# Helical minibinders at the surface of methyltransferase H

The target was ribosomal RNA large subunit methyltransferase H from Pseudomonadota, a bacterial enzyme that methylates 23S ribosomal RNA.

Target sequence: MRARLVAVGKAPAWVDEGFSEYASRLPRDCSMELKVVAPRRNQSDEQRLLAEVRRDETAIVFDARGKSLTSAELAEALADWRMAGRNLALLVGGAEGFGAEAWRRAHQVISLSRLTFPHQLTRVIVAEQFYRAWTILAGHPYHRASRAGGHADGR

The site combined a target helix carrying W14, E17, G18, E21, Y22 and R25, a loop from L112 to P118, and a helix carrying L121, I125, E128 and Q129, with Y142 nearby. The binder, 65 residues long, faced it with two helices.

Starting binder sequence: GKKELAILKQHRTNLSEDFATMAKQSKDPEKVKRIFAQIAKAFDPLIAAEEPEVKKEEAANGIPN

Co-folded model of the target and the binder:
């Protein structure tokens, strides 16, 4: 399975580099790539993102209003997506966010948190969450060894 | 409020721990540390904007100042 994170707009190099640190740690059979498209004055960011979804891809939309998943639930979703045998388009919105068309066309709409992050941080956070989900499925020690606790106290 | 601030700090902490581990495993640890320094800096204005909202919540709950 190949996932393409599709985002609109140029970002500072540290964003794409941060994404790449997670992507380089994923295996070929669960890979992640970044696709950045340019914004256009006569077209919404939503339209730009939806046009990039390939026919063989399942569209997953990341939106603060979507279903909030735990890391374990995201790992279960990843297992289901892999079993379906389709590639993924992970859509991350620009400053305008997503509207009804994206919500209607998405297979799932997922929330990273109820907070709206700047779209630059969202790319890195999605990469981290995708990597975390894979490590849970693979039994990789990252999820157990390197993770702070679920509480604010961070045991 | 407090929940939003905790969520921001938790994401920042998770990324900090990840990049510390990645730096230890990298052939170029200074590059990895520099990447995280920029990520962490991007959180600063979000945390700073949320702190006044925490004070408003505390005042509304009757906590004296």

All structures and binding effects described here were computed, and none was measured. Each mutant was made from the running best binder, initially the starting design, and compared with it.

## Polar contacts along helix 1

D18->A appeared, in the prediction, to impair binding severely. Binder D18 had hydrogen-bonded to target Y22 and Y142 while lying near the like-charged E128. Alanine's side chain cannot make those bonds, but the mutant could not be placed reliably on the target, so the cause remained uncertain.

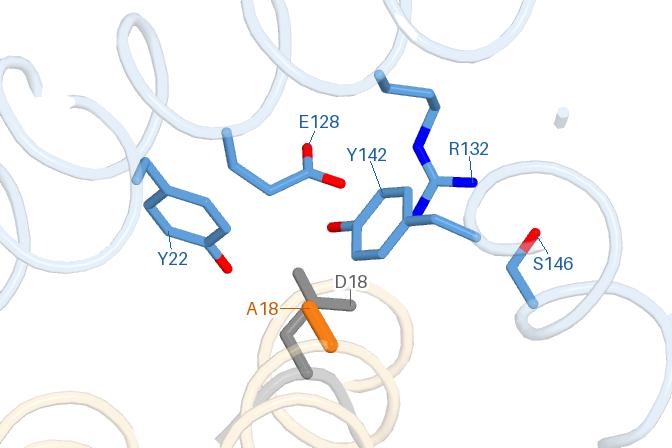
D18->A beside target Y22, E128, R132, Y142 and S146, with the old side chain gray, the new one orange and target residues blue. Here and below, any dashes link polar atoms that lie close in one sampled model; the text follows the consensus of the predictions, so the two can differ.

The E4->Q + K31->D mutant was predicted to associate far less readily than the running best. Binder Q4 still lay against target L115 but lost the salt bridge to R114. On helix 2, K31 had grazed target E17, whereas D31 made no lasting contact. Binder H11 gained a contact with target I125. Both mutations plausibly worsened the charge match, although their effects could not be separated.

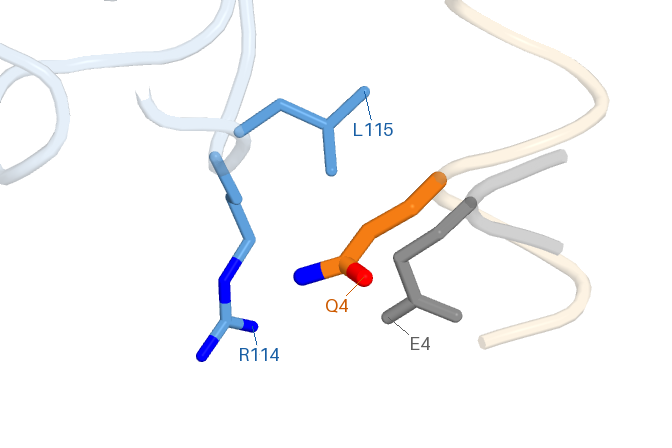
E4->Q beside target R114 and L115.

## Facing the target helix from W14 to R25

Carrying T21->V + Q38->K, the binder was expected to bind much like the running best. Binder position 21 made no steady contact either way, and K38 rested against target W14 as Q38 had. Lysine and glutamine both have flexible methylene stems that can lie along an aromatic ring, which may explain the tolerance. Neither mutation was kept.

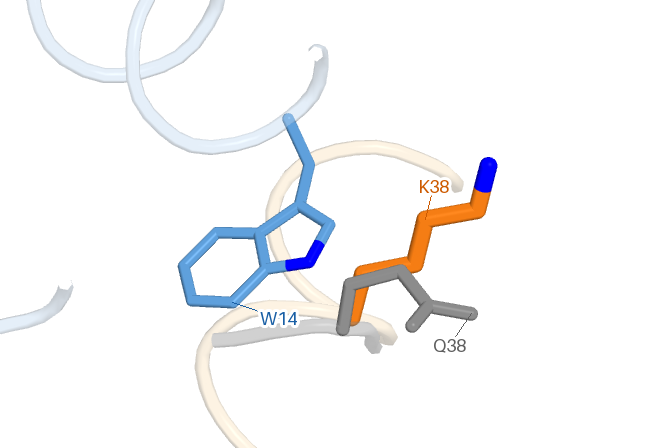
Q38->K beside target W14.

Following F19->V, predicted affinity decreased relative to the running best. The ring of binder F19 had covered target G18, E21 and Y22, and valine lost those contacts. The binder shifted, gaining hydrogen bonds from its H11 to target Q129 and from its N14 to target S71, while its E4, I7 and L8 left target L115. A glycine leaves a hollow on a helix surface, and valine was probably too short to fill this one.

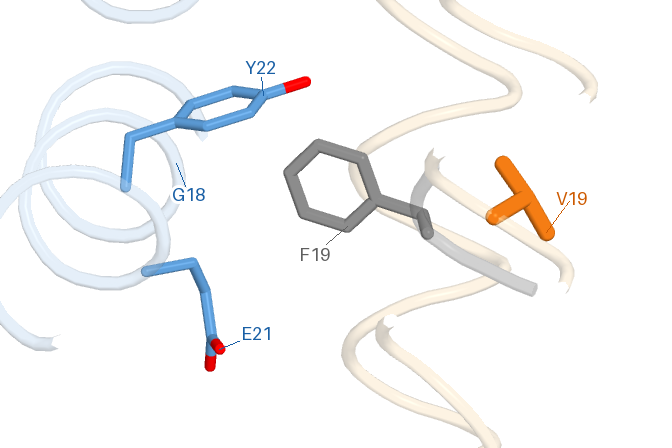
F19->V beside target G18, E21 and Y22.

For Q38->I, the computed call was that binding was sharply down. Binder Q38 had leaned on target W14, and no dependable arrangement emerged with isoleucine. Since lysine had been tolerated in a double mutant, the difficulty may have been isoleucine's branching near the backbone, which makes it less adaptable.

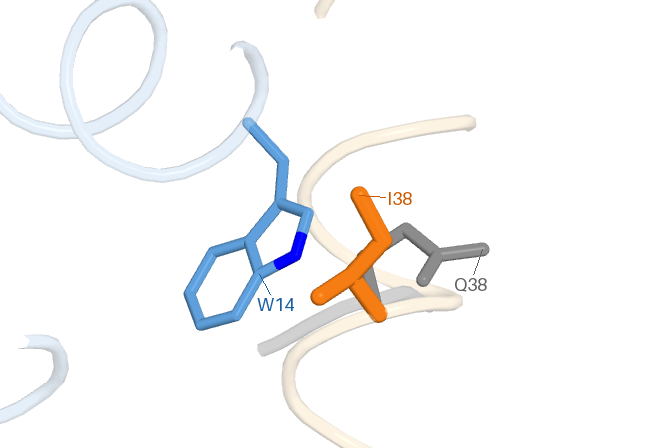
Q38->I, laid onto the earlier design's pose, beside target W14.

V32->D appeared to weaken modelled binding greatly. Binder V32, on helix 2, had only brushed target E21, and the mutant's placement was unresolved. Aspartate may have repelled that glutamate or destabilized the binder's own helices.

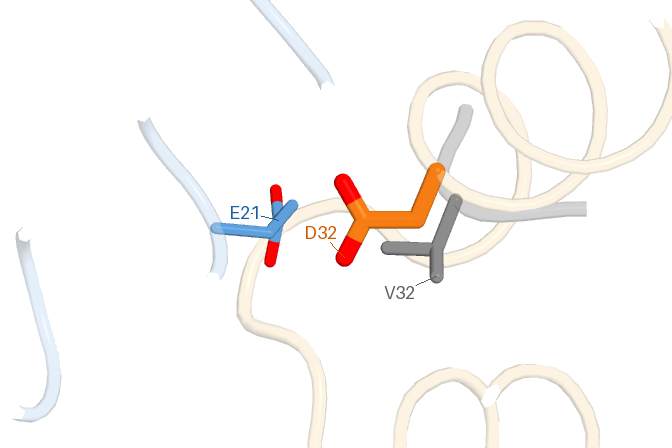
V32->D, laid onto the earlier design's pose, beside target E21.

## The middle of helix 1 and the outer surface

The D18->Y mutant was predicted to associate much less readily than the running best. A large ring replaced the aspartate that had bonded to target Y22 and Y142, and no trustworthy complex resulted. Crowding was a possible cause, but there were no new contacts to confirm it.

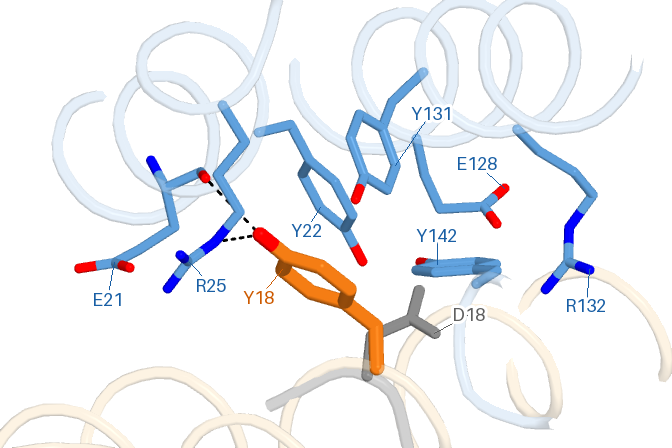
D18->Y beside target E21, Y22, R25, E128, Y131, R132 and Y142.

Carrying S16->A, the binder was predicted to bind better, and this mutant became the running best. Neither residue made steady contact with the target, so contacts did not explain the gain. Alanine favors helices more than serine does and may have steadied the stretch bearing binder L15 and F19.

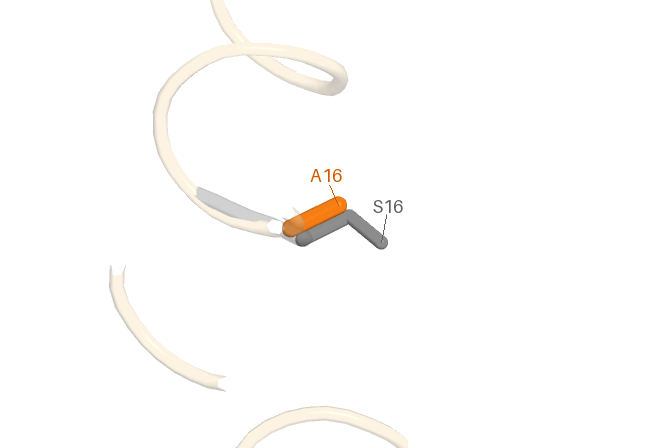
S16->A, with no target residue close enough to be drawn.

Following E4->M + D18->L, computed affinity fell far below that of the new running best. The mutations removed the binder carboxylates that had paired with target R114 and bonded to target Y22 and Y142. With both changed together and no reliable structure, the loss could not be assigned to either.

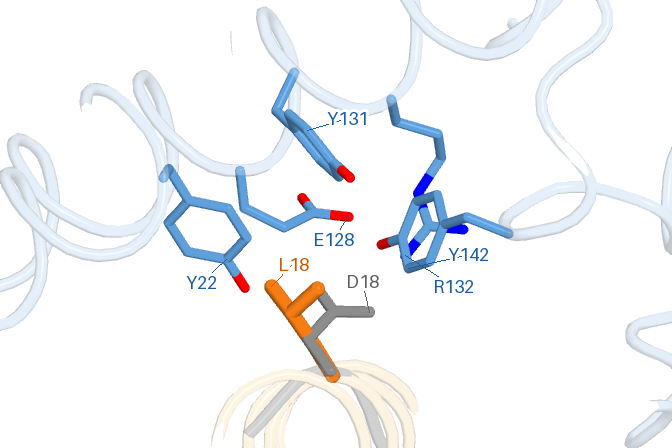
D18->L in the double mutant, laid onto the earlier design's pose, beside target Y22, E128, Y131, R132 and Y142.

For D18->L alone, the call was that predicted binding was steeply down. The binder adopted a different pose, with L18 against target Y22, V124, I125 and E128 and without the aspartate's hydrogen bonds. This mutation was therefore enough for a large loss without E4->M. Leucine may have fitted the original arrangement poorly, and its new hydrophobic contacts did not compensate.

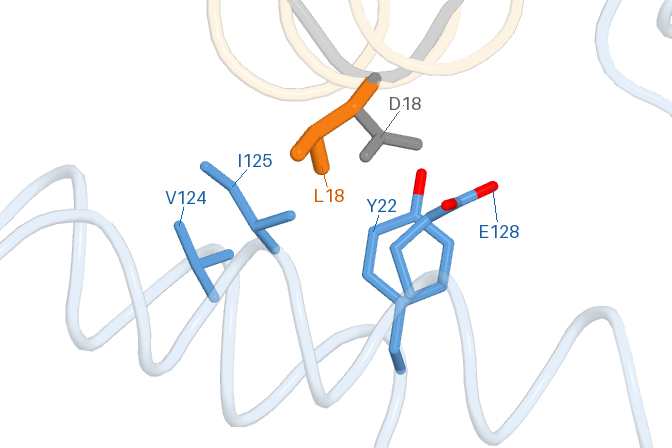
D18->L, with the old binder laid onto the new pose, beside target Y22, V124, I125 and E128.

N61->L appeared to have essentially no effect on predicted binding and was not kept. Binder position 61, near the end of helix 2, had no lasting contact before or after, so the added hydrophobic surface presumably found no partner.

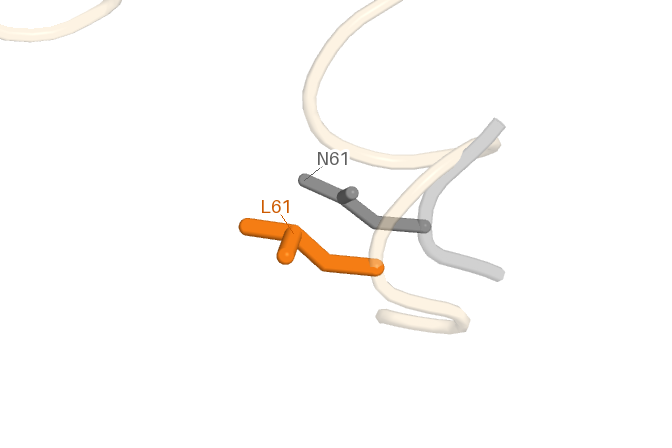
N61->L, with no target residue near enough to be drawn.

The F19->R mutant was expected to associate far less readily than the running best. Arginine lost the ring's contacts with target G18, E21 and Y22, and the binder shifted. Its H11 reached target Q129 and its M22 reached target Y131, but its E4 and L8 left target L115 and its L15 left target Y22. Together with the valine mutant, this suggested that the position needed both bulk and a nonpolar face.

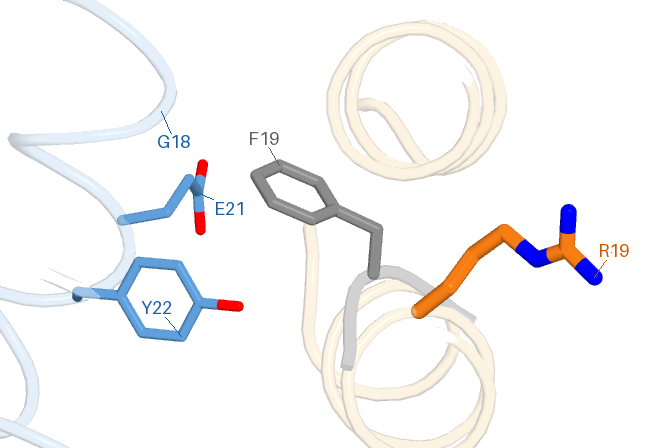
F19->R beside target G18, E21 and Y22.

## In and around the hydrophobic center

Carrying A42->V, the binder bound better in the prediction, and the mutation joined S16->A in the running best. Binder A42 had touched target W14 and L121, and valine kept both while also reaching P118. Elsewhere, binder E4 settled against target R114, binder I7 met target S113, and binder H11 hydrogen-bonded to the backbone of target L112, although binder F19 lost target G18. The extra methyl groups probably filled spare room in a nonpolar patch.

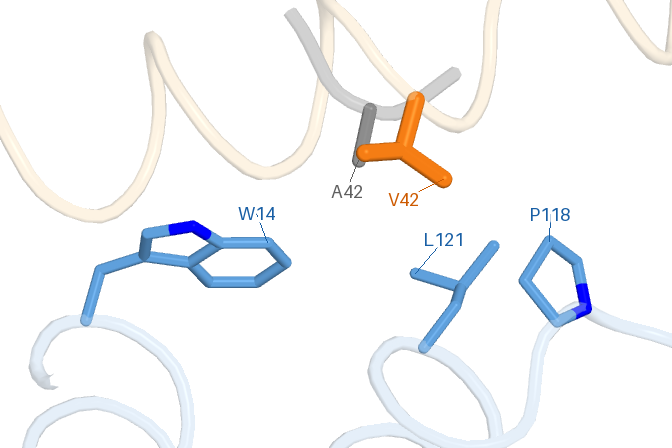
A42->V beside target W14, P118 and L121.

Following T13->Y, predicted affinity stayed about level with the running best, and the mutation was not retained. Neither threonine nor the larger tyrosine engaged the target steadily from this helix 1 position, consistent with the lack of change.

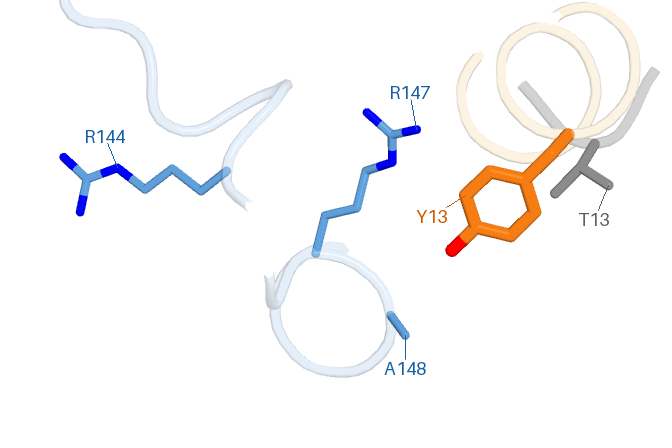
T13->Y with target R144, R147 and A148.

For L15->A, the call was that modelled binding was far down. Binder L15 had nestled against target Y22 and E128, whereas alanine only skimmed Y22. Binder I7 also lost target S113, and binder E50 lost target L115. Shortening the side chain probably left a cavity, for which a new backbone hydrogen bond between binder M22 and target R25 did not compensate.

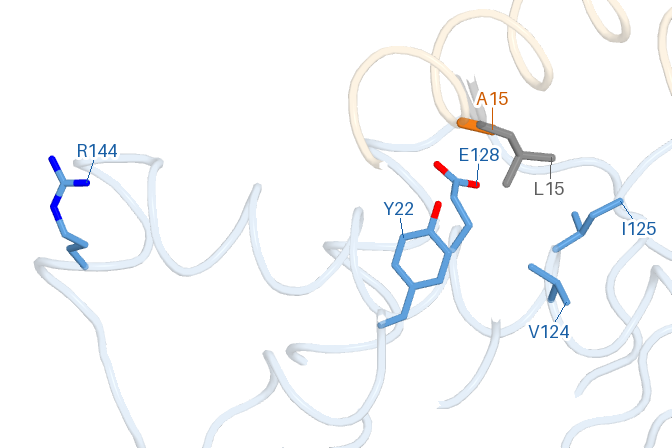
L15->A beside target Y22, V124, I125, E128 and R144.

F43->W appeared to impair predicted binding. Binder F43 had rested on target L121, and tryptophan touched target F117, L121 and I125. However, binder I7 lost target S113, and binder H11 lost both its bond to target L112 and its contact with I125. The larger ring may have made room for itself at the expense of helix 1.

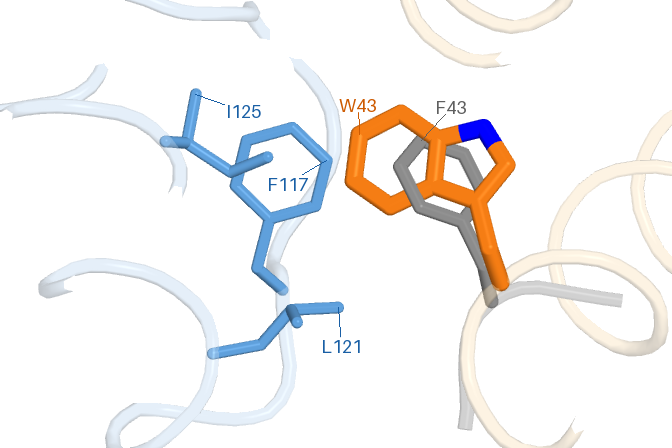
F43->W beside target F117, L121 and I125.

## Helix 1 from the target's tyrosines to its loop

The D18->G + P52->V mutant was predicted to associate more readily than the running best, and both mutations were carried forward. Binder G18 only grazed target Y22 and Y142, giving up the hydrogen bond to Y22 but also removing a negative charge near target E128. Binder E17 gained target S146 and binder F19 regained target G18, while binder L15 lost target Y22.

Binder position 52 made no steady contact either way, though replacing proline may have stabilized helix 2. Charge relief alone was a poor explanation, because alanine, tyrosine and leucine had also removed that charge. Glycine may have allowed a closer fit, or V52 may have offset a cost, but neither mutation was tested alone.

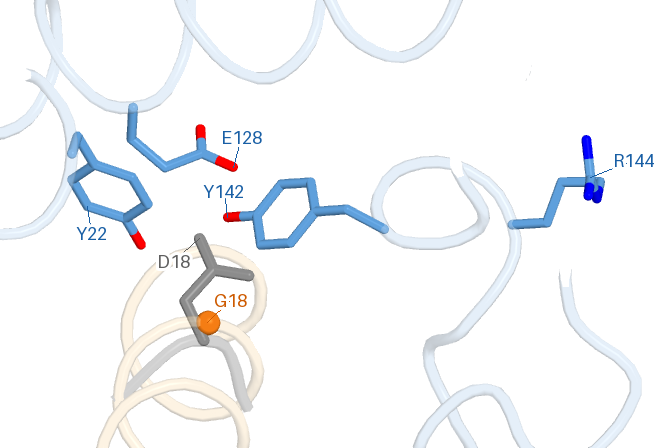
D18->G beside target Y22, E128, Y142 and R144.

Carrying H11->L + K24->E, the binder was expected to bind worse than the running best. Binder H11 had hydrogen-bonded to the backbone of target L112 and touched L112, I125 and Q129, of which leucine kept only I125. Binder E17 also lost target S146. Since binder position 24 had no steady contact in either form, losing histidine seemed the likelier cause, although the charge reversal could have contributed.

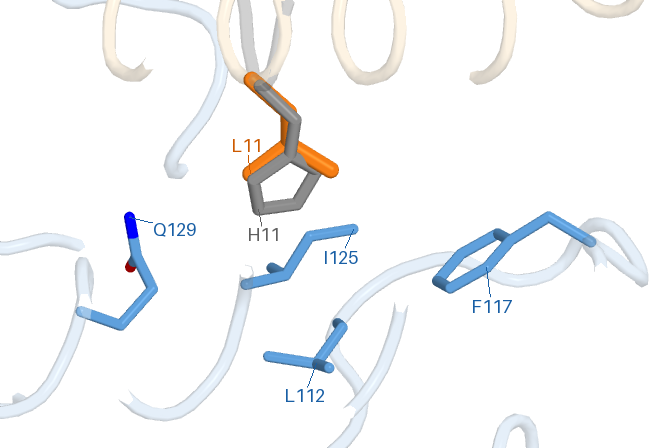
H11->L beside target L112, F117, I125 and Q129.

## The interface as a whole

The best design overall carried S16->A + D18->G + A42->V + P52->V. It was predicted to bind far better than the starting design, with a confidently modelled interface.

Final binder sequence: GKKELAILKQHRTNLAEGFATMAKQSKDPEKVKRIFAQIAKVFDPLIAAEEVEVKKEEAANGIPN

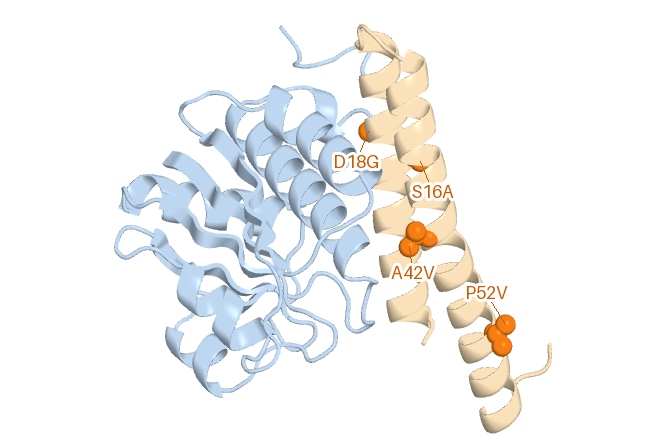
The whole final complex, with the target pale blue, the binder pale orange and the side chains that differ from the start as orange spheres.

The predictions favored a binder with closely fitted nonpolar side chains: leucine at 15 near target E128, phenylalanine at 19 over target G18 and Y22, valine at 42 among target W14, P118 and L121, and phenylalanine at 43 against target F117, L121 and I125. Around these, evidence largely from paired mutations favored binder H11 bonding to the target loop, binder E4 near target R114, binder K31 near target E17, and a flexible side chain at 38 beside target W14. Helix-friendly alanine was preferred at binder position 16, while glycine at 18 was supported only together with valine at 52.

The predictions disfavored shrinking binder L15 to alanine, replacing F19 with a small or charged residue, enlarging F43 to tryptophan, and placing aspartate at 32, isoleucine at 38, or alanine, leucine or tyrosine at 18. Larger or more hydrophobic side chains at binder positions 13 and 61, which made no steady target contact, brought no predicted benefit.